The target is an FHA domain-containing protein from Bacteroidales, possibly a single domain of it: MKLLKIGSSSSSNIVLNSEFVSSHHAEILLLDSGEIILEDKNSTNGTFVGGKKITPNKEVTLNSAAF

The starting binder is a nanobody, numbered sequentially along its chain: DVQLVESGGGLVQPGGSLRLSCAYSGSTSRDFDIDWYRQAPGKERELVAGIRIRADGSADSTNYADSVKGRFTISRDSAKNTVYLQMNSLKPEDTAVYYCNARLSLGVISFQYWGQGTQVTVSS

Predicted starting complex, target first:
Amino acid sequence: MKLLKIGSSSSSNIVLNSEFVSSHHAEILLLDSGEIILEDKNSTNGTFVGGKKITPNKEVTLNSAAF
Amino acid sequence: DVQLVESGGGLVQPGGSLRLSCAYSGSTSRDFDIDWYRQAPGKERELVAGIRIRADGSADSTNYADSVKGRFTISRDSAKNTVYLQMNSLKPEDTAVYYCNARLSLGVISFQYWGQGTQVTVSS
Repeated sequence: MKLLKIGSSSSSNIVLNSEFVSSHHAEILLLDSGEIILEDKNSTNGTFVGGKKITPNKEVTLNSAAF
Repeated sequence: DVQLVESGGGLVQPGGSLRLSCAYSGSTSRDFDIDWYRQAPGKERELVAGIRIRADGSADSTNYADSVKGRFTISRDSAKNTVYLQMNSLKPEDTAVYYCNARLSLGVISFQYWGQGTQVTVSS
């Protein structure tokens, strides 16, 4: 199980160097099962899955093929 | 907080032309899209044209809504980080607020940002 931070901050695990991405934008929890838990960390512009904005601060489960 | 900067809107007669600009920032290690959308009063926001910018430096890909094909052209000046929408043969039904959208994808997960919009009015 591994936590990955997504953001524009250089301290993120996945760094997206874009002015449209918050410094601490989202987090991914990689489960040993291969499932992915995504959470938007109340980002400025939101996080989208399949073109739909996900609810901030609410966990969303994805399979590994989605990533 | 950073914004997409749209410009070039205005009032124009039918058959006229306008060029919209969308200044975007940065390069990225991933492909990203710059799209133009429009929204007329009482209607849903609709895609007009898009350009995919490839991280590997390969040629941009473009796409257009059927209603604007042959009249609108999307292009990019990579030195200025600016996408243009050249709108020719404008019709009253092209009247709308035009929005620039930046989208960066990580699989099915994406990150989007909308510009403030620029008004285009086609009227005699």

All structures and binding effects here are computed estimates that only experiments could confirm.

Q: Is the F111L design predicted to bind more tightly than the incumbent, the best design so far and for now the starting nanobody?

A: No, predicted affinity is diminished. F111, in the binder's CDR3 loop, rests against target L16, V21 and H25. With leucine, the complex cannot be modelled reliably. The smaller side chain probably fills this largely hydrophobic site less well than a flat ring.

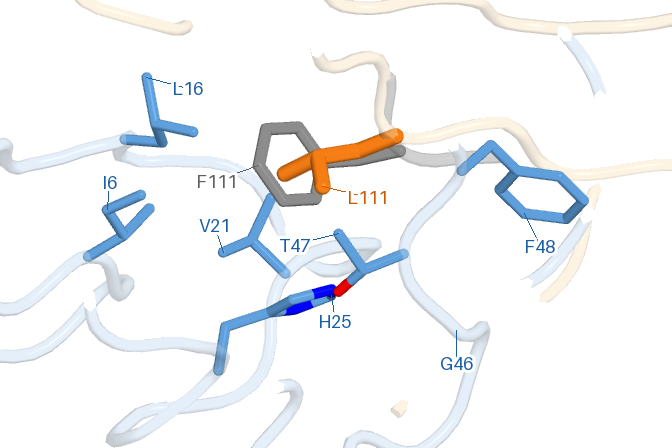
F111L beside target L16, V21 and H25, with the old side chain gray, the new one orange and target residues blue. Each close-up shows one of several predicted models, with close polar atoms joined by dashes; only those that persist from model to model count as bonds in the text.

Q: True or false: relative to the incumbent, F111Y would favor binding.

A: False; it is predicted to disfavor binding, and the binder's placement becomes uncertain. Tyrosine keeps the ring but adds a hydroxyl, which may lack room or a hydrogen-bond partner near target L16, V21 and H25. Aromatic character alone seems insufficient.

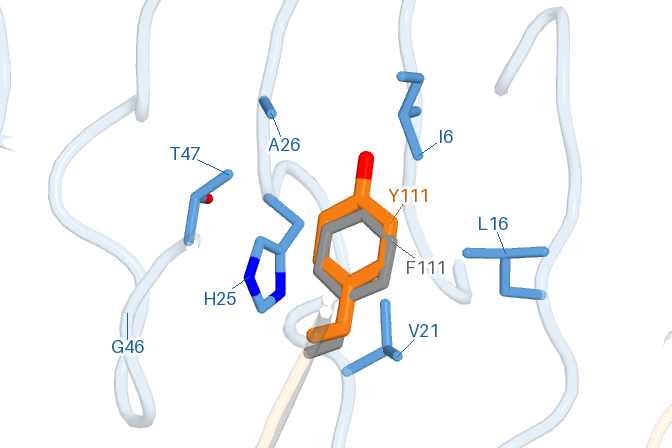
F111Y with target L16, V21 and H25.

Q: Does S110N in CDR3 impair binding?

A: No; predicted binding is left about intact, and the incumbent stays. Both residues make a backbone-to-backbone hydrogen bond with target F48, which needs no particular side chain. Nearby, binder F111 trades target V21 for I6, and binder V108 loses its backbone bond to target G50.

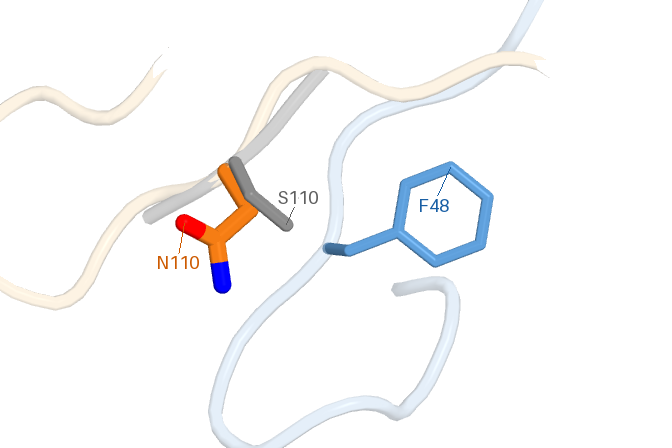
S110N next to target F48.

Q: Does the design with L106I and F111L show enhanced affinity over the incumbent?

A: No, its computed affinity is diminished. The incumbent's L106, also in CDR3, lies against target I14 and F67, but the new design yields no dependable model. F111L was already unfavorable alone, so this says little about isoleucine at 106.

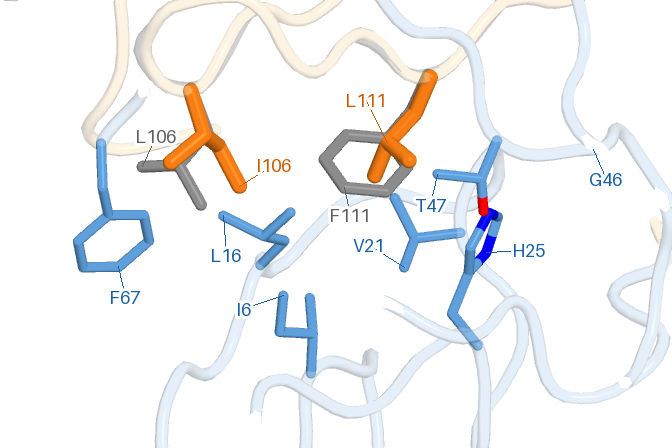
L106I and F111L among target I6, L16, V21, H25 and F67.

Q: True or false: L106P together with Y113F would favor binding.

A: False; the pair is expected to disfavor binding, and leaves the binding mode unresolved. Proline constrains the backbone and shortens the side chain that reached target I14 and F67. Phenylalanine removes the hydroxyl from CDR3's Y113, which contacts target F20 and N45. Either could be responsible.

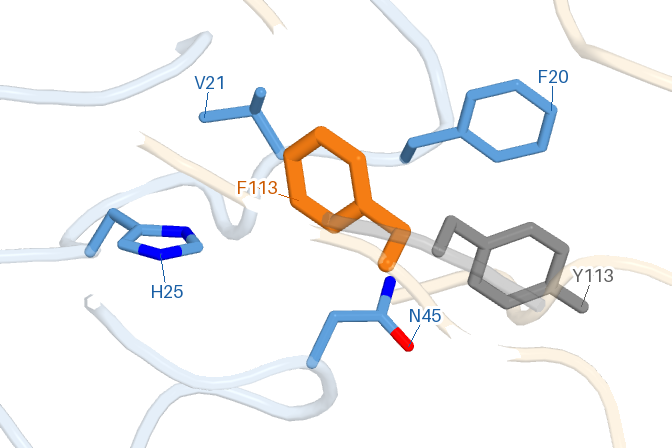
Y113F near target F20 and N45.

Q: Do A102V and L106G, both in CDR3, impair binding?

A: Yes, modelled binding is impaired, with no trustworthy placement of the binder. Valine enlarges a side chain that touches target F20, while glycine removes the one touching target I14 and F67 and loosens the loop. The loss of leucine is a plausible cause, though this design cannot separate the two.

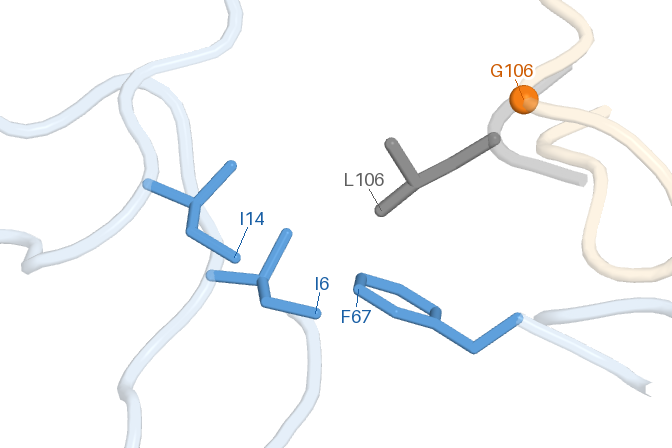
L106G with target I6, I14 and F67.

Q: Does combining T28V, I34M and Q112E enhance affinity over the incumbent?

A: No, predicted affinity falls, and the geometry is uncertain. In the binder's CDR1, T28 only grazes target N17 and I34 has no lasting target contact. In CDR3, Q112 lies against target F48, where a negative charge may be unwelcome. No single substitution can be blamed.

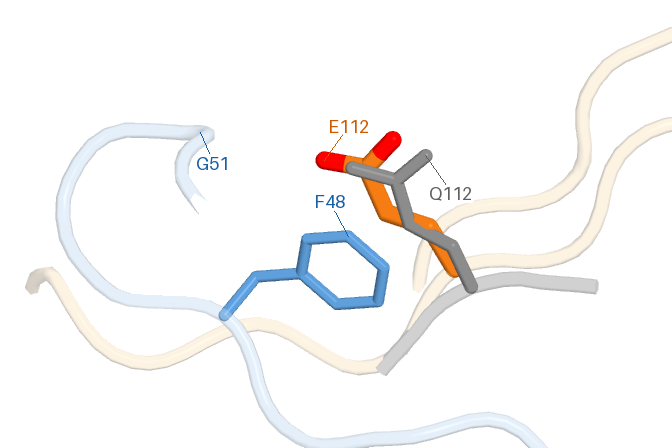
Q112E beside target F48 and G51.

Q: True or false: T28V with Q112F would favor binding.

A: False; the prediction is that binding suffers. Phenylalanine could in principle stack against target F48, where glutamine sat, but no reliable complex emerges to show it. This design and the previous one both carry T28V and replace Q112, so either position could be at fault.

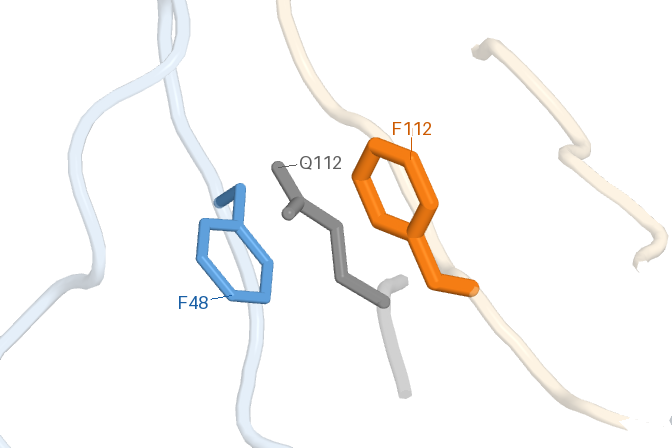
Q112F beside target F48.

Q: Does S27A in CDR1 impair binding?

A: No; computed binding is essentially unchanged, and the starting nanobody remains the incumbent. Serine and alanine both merely brush target N17, so the hydroxyl appears to contribute little in this setting.

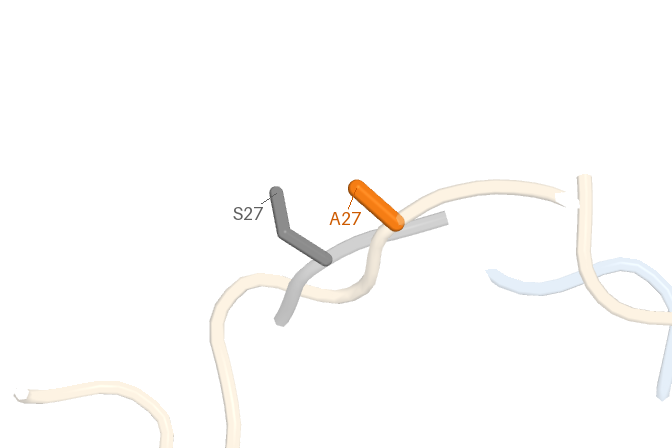
S27A, with no target residue close enough to be drawn.

Q: Does A102V on its own enhance affinity over the incumbent?

A: Yes, predicted affinity is enhanced, and this design becomes the incumbent. Valine keeps alanine's contact with target F20, and its two extra methyl groups probably fit the ring more snugly. Elsewhere, binder S27 gains a hydrogen bond to target N17, binder R30 meets target L16, and binder F111 shifts from target V21 to I6. The result points to L106G as the liability in the earlier pair.

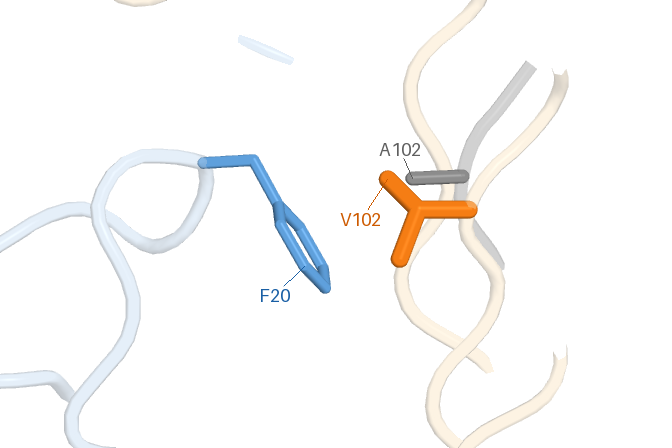
A102V against target F20.

Q: True or false: adding T28H and L104I to the incumbent would favor binding.

A: True, according to the prediction, and both are carried forward. Binder T28 hardly reached target N17, whereas histidine hydrogen-bonds to target S18, suiting this polar loop. In CDR3, isoleucine keeps the hydrophobic contact that L104 now makes with target F20. Binder S27 loses its bond to target N17. The new histidine bond is a tempting explanation, but neither substitution is tested alone.

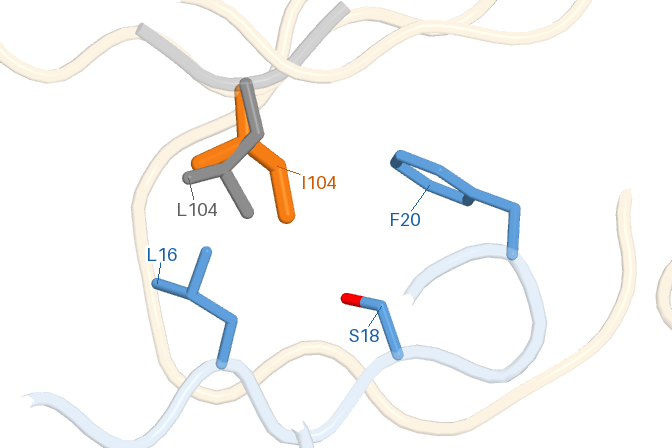
L104I with target L16, S18 and F20.

Q: Do G26P, S110I and Y113Q together impair binding?

A: No, they improve predicted binding, and all three join the incumbent. I110 retains the backbone bond to target F48 and adds a hydrophobic contact with that residue. Q113 touches target F20 and N45 as tyrosine did. P26 may stiffen CDR1, and skims target N17 and S18 where glycine skimmed E19.

Binder D1 also gains a hydrogen bond to target T44, while binder V108 loses its backbone bond to target G50. Credit belongs to the set as a whole.

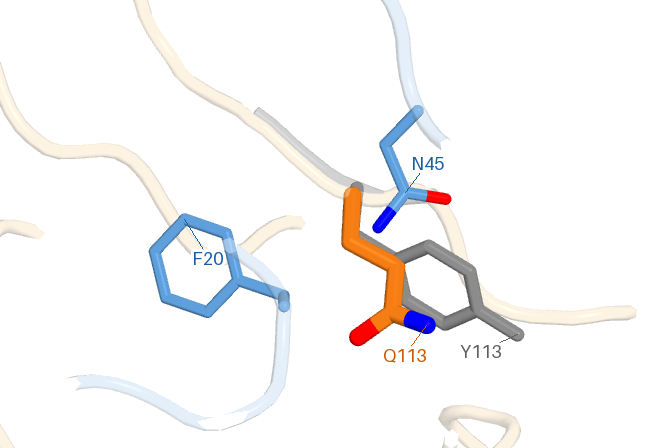
Y113Q with target F20 and N45.

Q: Does the design with I104F and Q113Y show enhanced affinity over the incumbent?

A: No, predicted affinity is greatly diminished. Binder I104 touches target L16 and F20, whereas phenylalanine touches L16 and S18. Binder V102 also loses target F20, which framework residues V2 and L4 now reach. The restored Y113 keeps the same partners as glutamine. The bulky ring at 104 may disrupt the fit around target F20, although Q113Y could contribute.

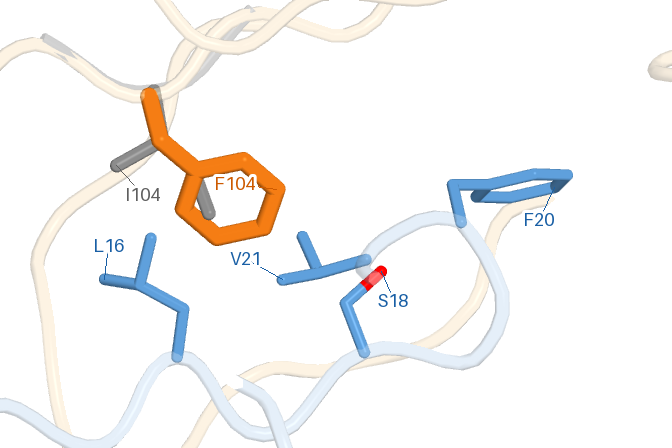
I104F among target L16, S18, F20 and V21.

Q: True or false: F111L would favor binding in the current incumbent.

A: False; it is again predicted to disfavor binding. Phenylalanine contacts target I6, L16 and H25, while leucine keeps H25 and picks up V21 but loses the other two. Binder L106 moves toward target I6 and away from I14 and F67. This suggests that the smaller residue leaves a gap, which its neighbor fills at the expense of its own contacts.

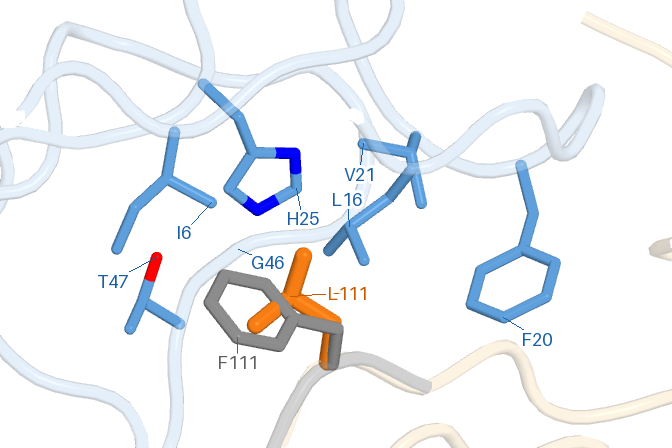
F111L with target I6, L16, V21 and H25.

Q: Does I109T in CDR3 impair binding?

A: Yes, computed binding is severely impaired, and the binder can no longer be placed with confidence. Isoleucine nestles against I28, L38 and L62, all on target strands. Threonine is similarly branched but shorter and polar, so it likely underfills this greasy patch and brings a hydroxyl with no partner.

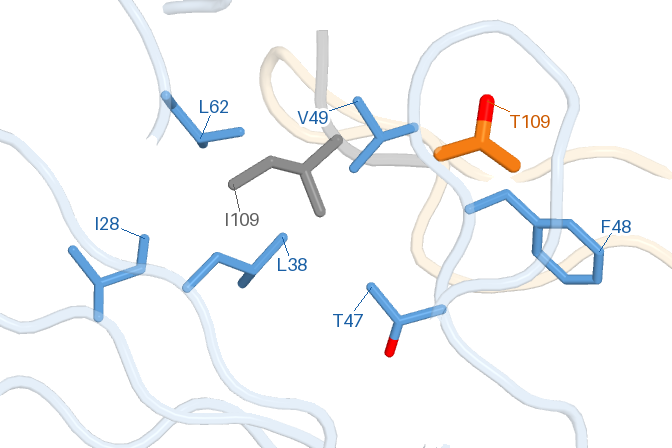
I109T facing target I28, L38 and L62.

Q: Does S27V enhance affinity over the incumbent?

A: Yes, modelled affinity is enhanced, making this the new incumbent. Serine only grazed target N17 and S18, whereas valine sits against S18 and F20. Binder H28 gains a backbone-to-backbone bond with target N17, and binder V2 regains contact with target E19, though binder D1 lets go of target T44. Valine probably offers reach that alanine lacked, but alanine was tried in an earlier background.

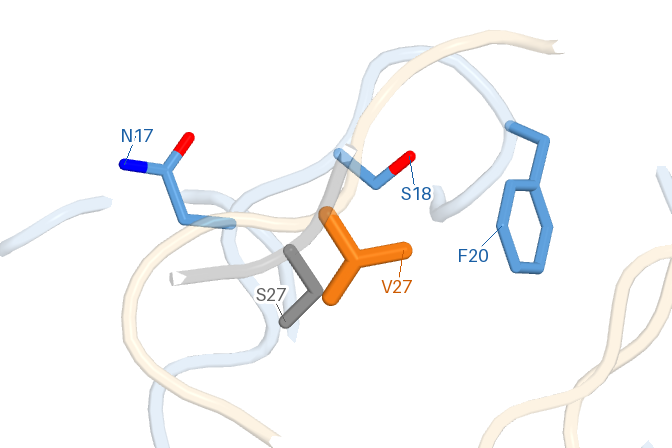
S27V with target N17, S18 and F20.

Q: True or false: G107I in CDR3 would favor binding.

A: False; it is expected to disfavor binding strongly. Glycine makes only glancing contact with target A66, and isoleucine has no consistent partner. These contacts do not explain so large a loss. Perhaps the loop needs a backbone shape that glycine adopts easily and other residues resist.

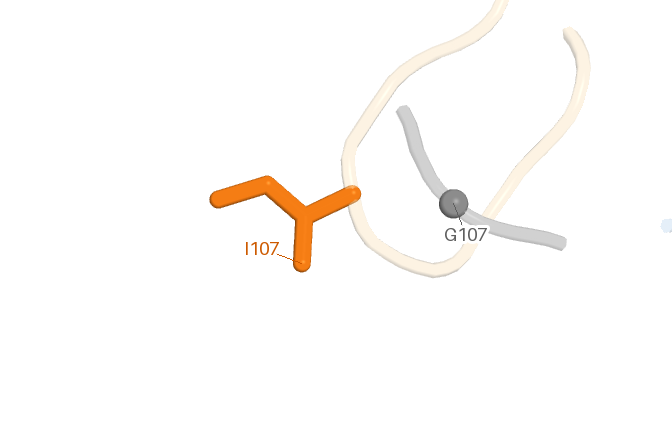
G107I, with the old binder laid onto the new pose and no target residue close enough to be drawn.

Q: Do R30I, V102L and G107R together impair binding?

A: Yes, predicted binding is severely impaired, with no credible model of the complex. R30, in CDR1, lies along target L16 and hydrogen-bonds to the backbone of target V15, a bond isoleucine's side chain cannot make. Leucine at 102 may crowd target F20, and arginine replaces the glycine that appeared important in the previous design. Their separate effects are unknown.

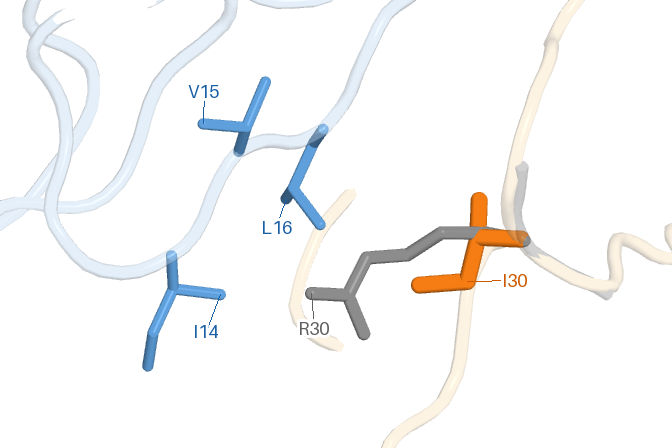
R30I near target I14, V15 and L16, with the variant laid onto the earlier design's pose.

Q: Does the design with V108Y, Q112L and Q113H, all in CDR3, show enhanced affinity over the incumbent?

A: No, computed affinity is greatly diminished. Binder V108 rests on target A66 and shares a backbone hydrogen bond with it; tyrosine loses both interactions and only brushes target F48, V49 and A65. L112 still touches target F48, and H113 keeps target F20 and N45 while adding a hydrogen bond to N45.

In CDR1, P26 loses its backbone bond to target S18, and V27 loses target F20. Tyrosine's bulk is the likeliest cause, but it is not isolated.

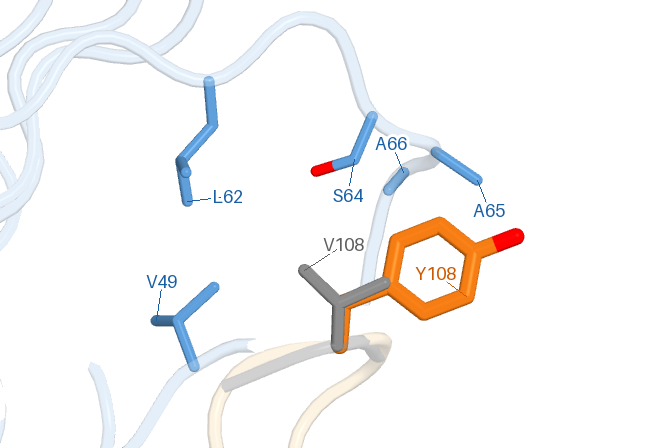
V108Y with target V49, A65 and A66.

The best design overall carries G26P, S27V, T28H, A102V, L104I, S110I and Y113Q. It has a confidently modelled interface and is predicted to bind far better than the start: DVQLVESGGGLVQPGGSLRLSCAYSPVHSRDFDIDWYRQAPGKERELVAGIRIRADGSADSTNYADSVKGRFTISRDSAKNTVYLQMNSLKPEDTAVYYCNVRISLGVIIFQQWGQGTQVTVSS

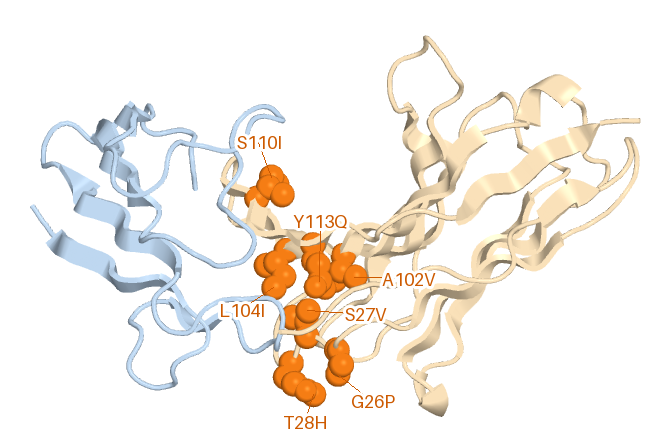
The whole final complex, with the target pale blue, the binder pale orange and side chains that differ from the start as orange spheres.

For this target, the predictions favor a CDR3 with closely fitted hydrophobic side chains. The clearest preferences are isoleucine at 109, against target I28, L38 and L62, and phenylalanine at 111, against target I6, L16, H25 and T47. Glycine is favored at 107 and, less certainly, leucine at 106 beside target I14. Binder V108 and I110 hold the loop through backbone bonds to target A66 and F48.

Target F20 is best served by compact branched residues: valine at binder 27 and 102, each supported by a single substitution, with isoleucine at 104. Binder P26, H28 and R30 supply hydrogen bonds to target S18, N17 and V15 respectively. Glutamines at binder 112 and 113 suffice against target F48, F20 and N45.

The predictions argue against threonine at 109, leucine or tyrosine at 111, and a bulky replacement for G107. On the weaker evidence of combined substitutions, they also discourage large rings at 104 or 108 and glycine or proline at 106.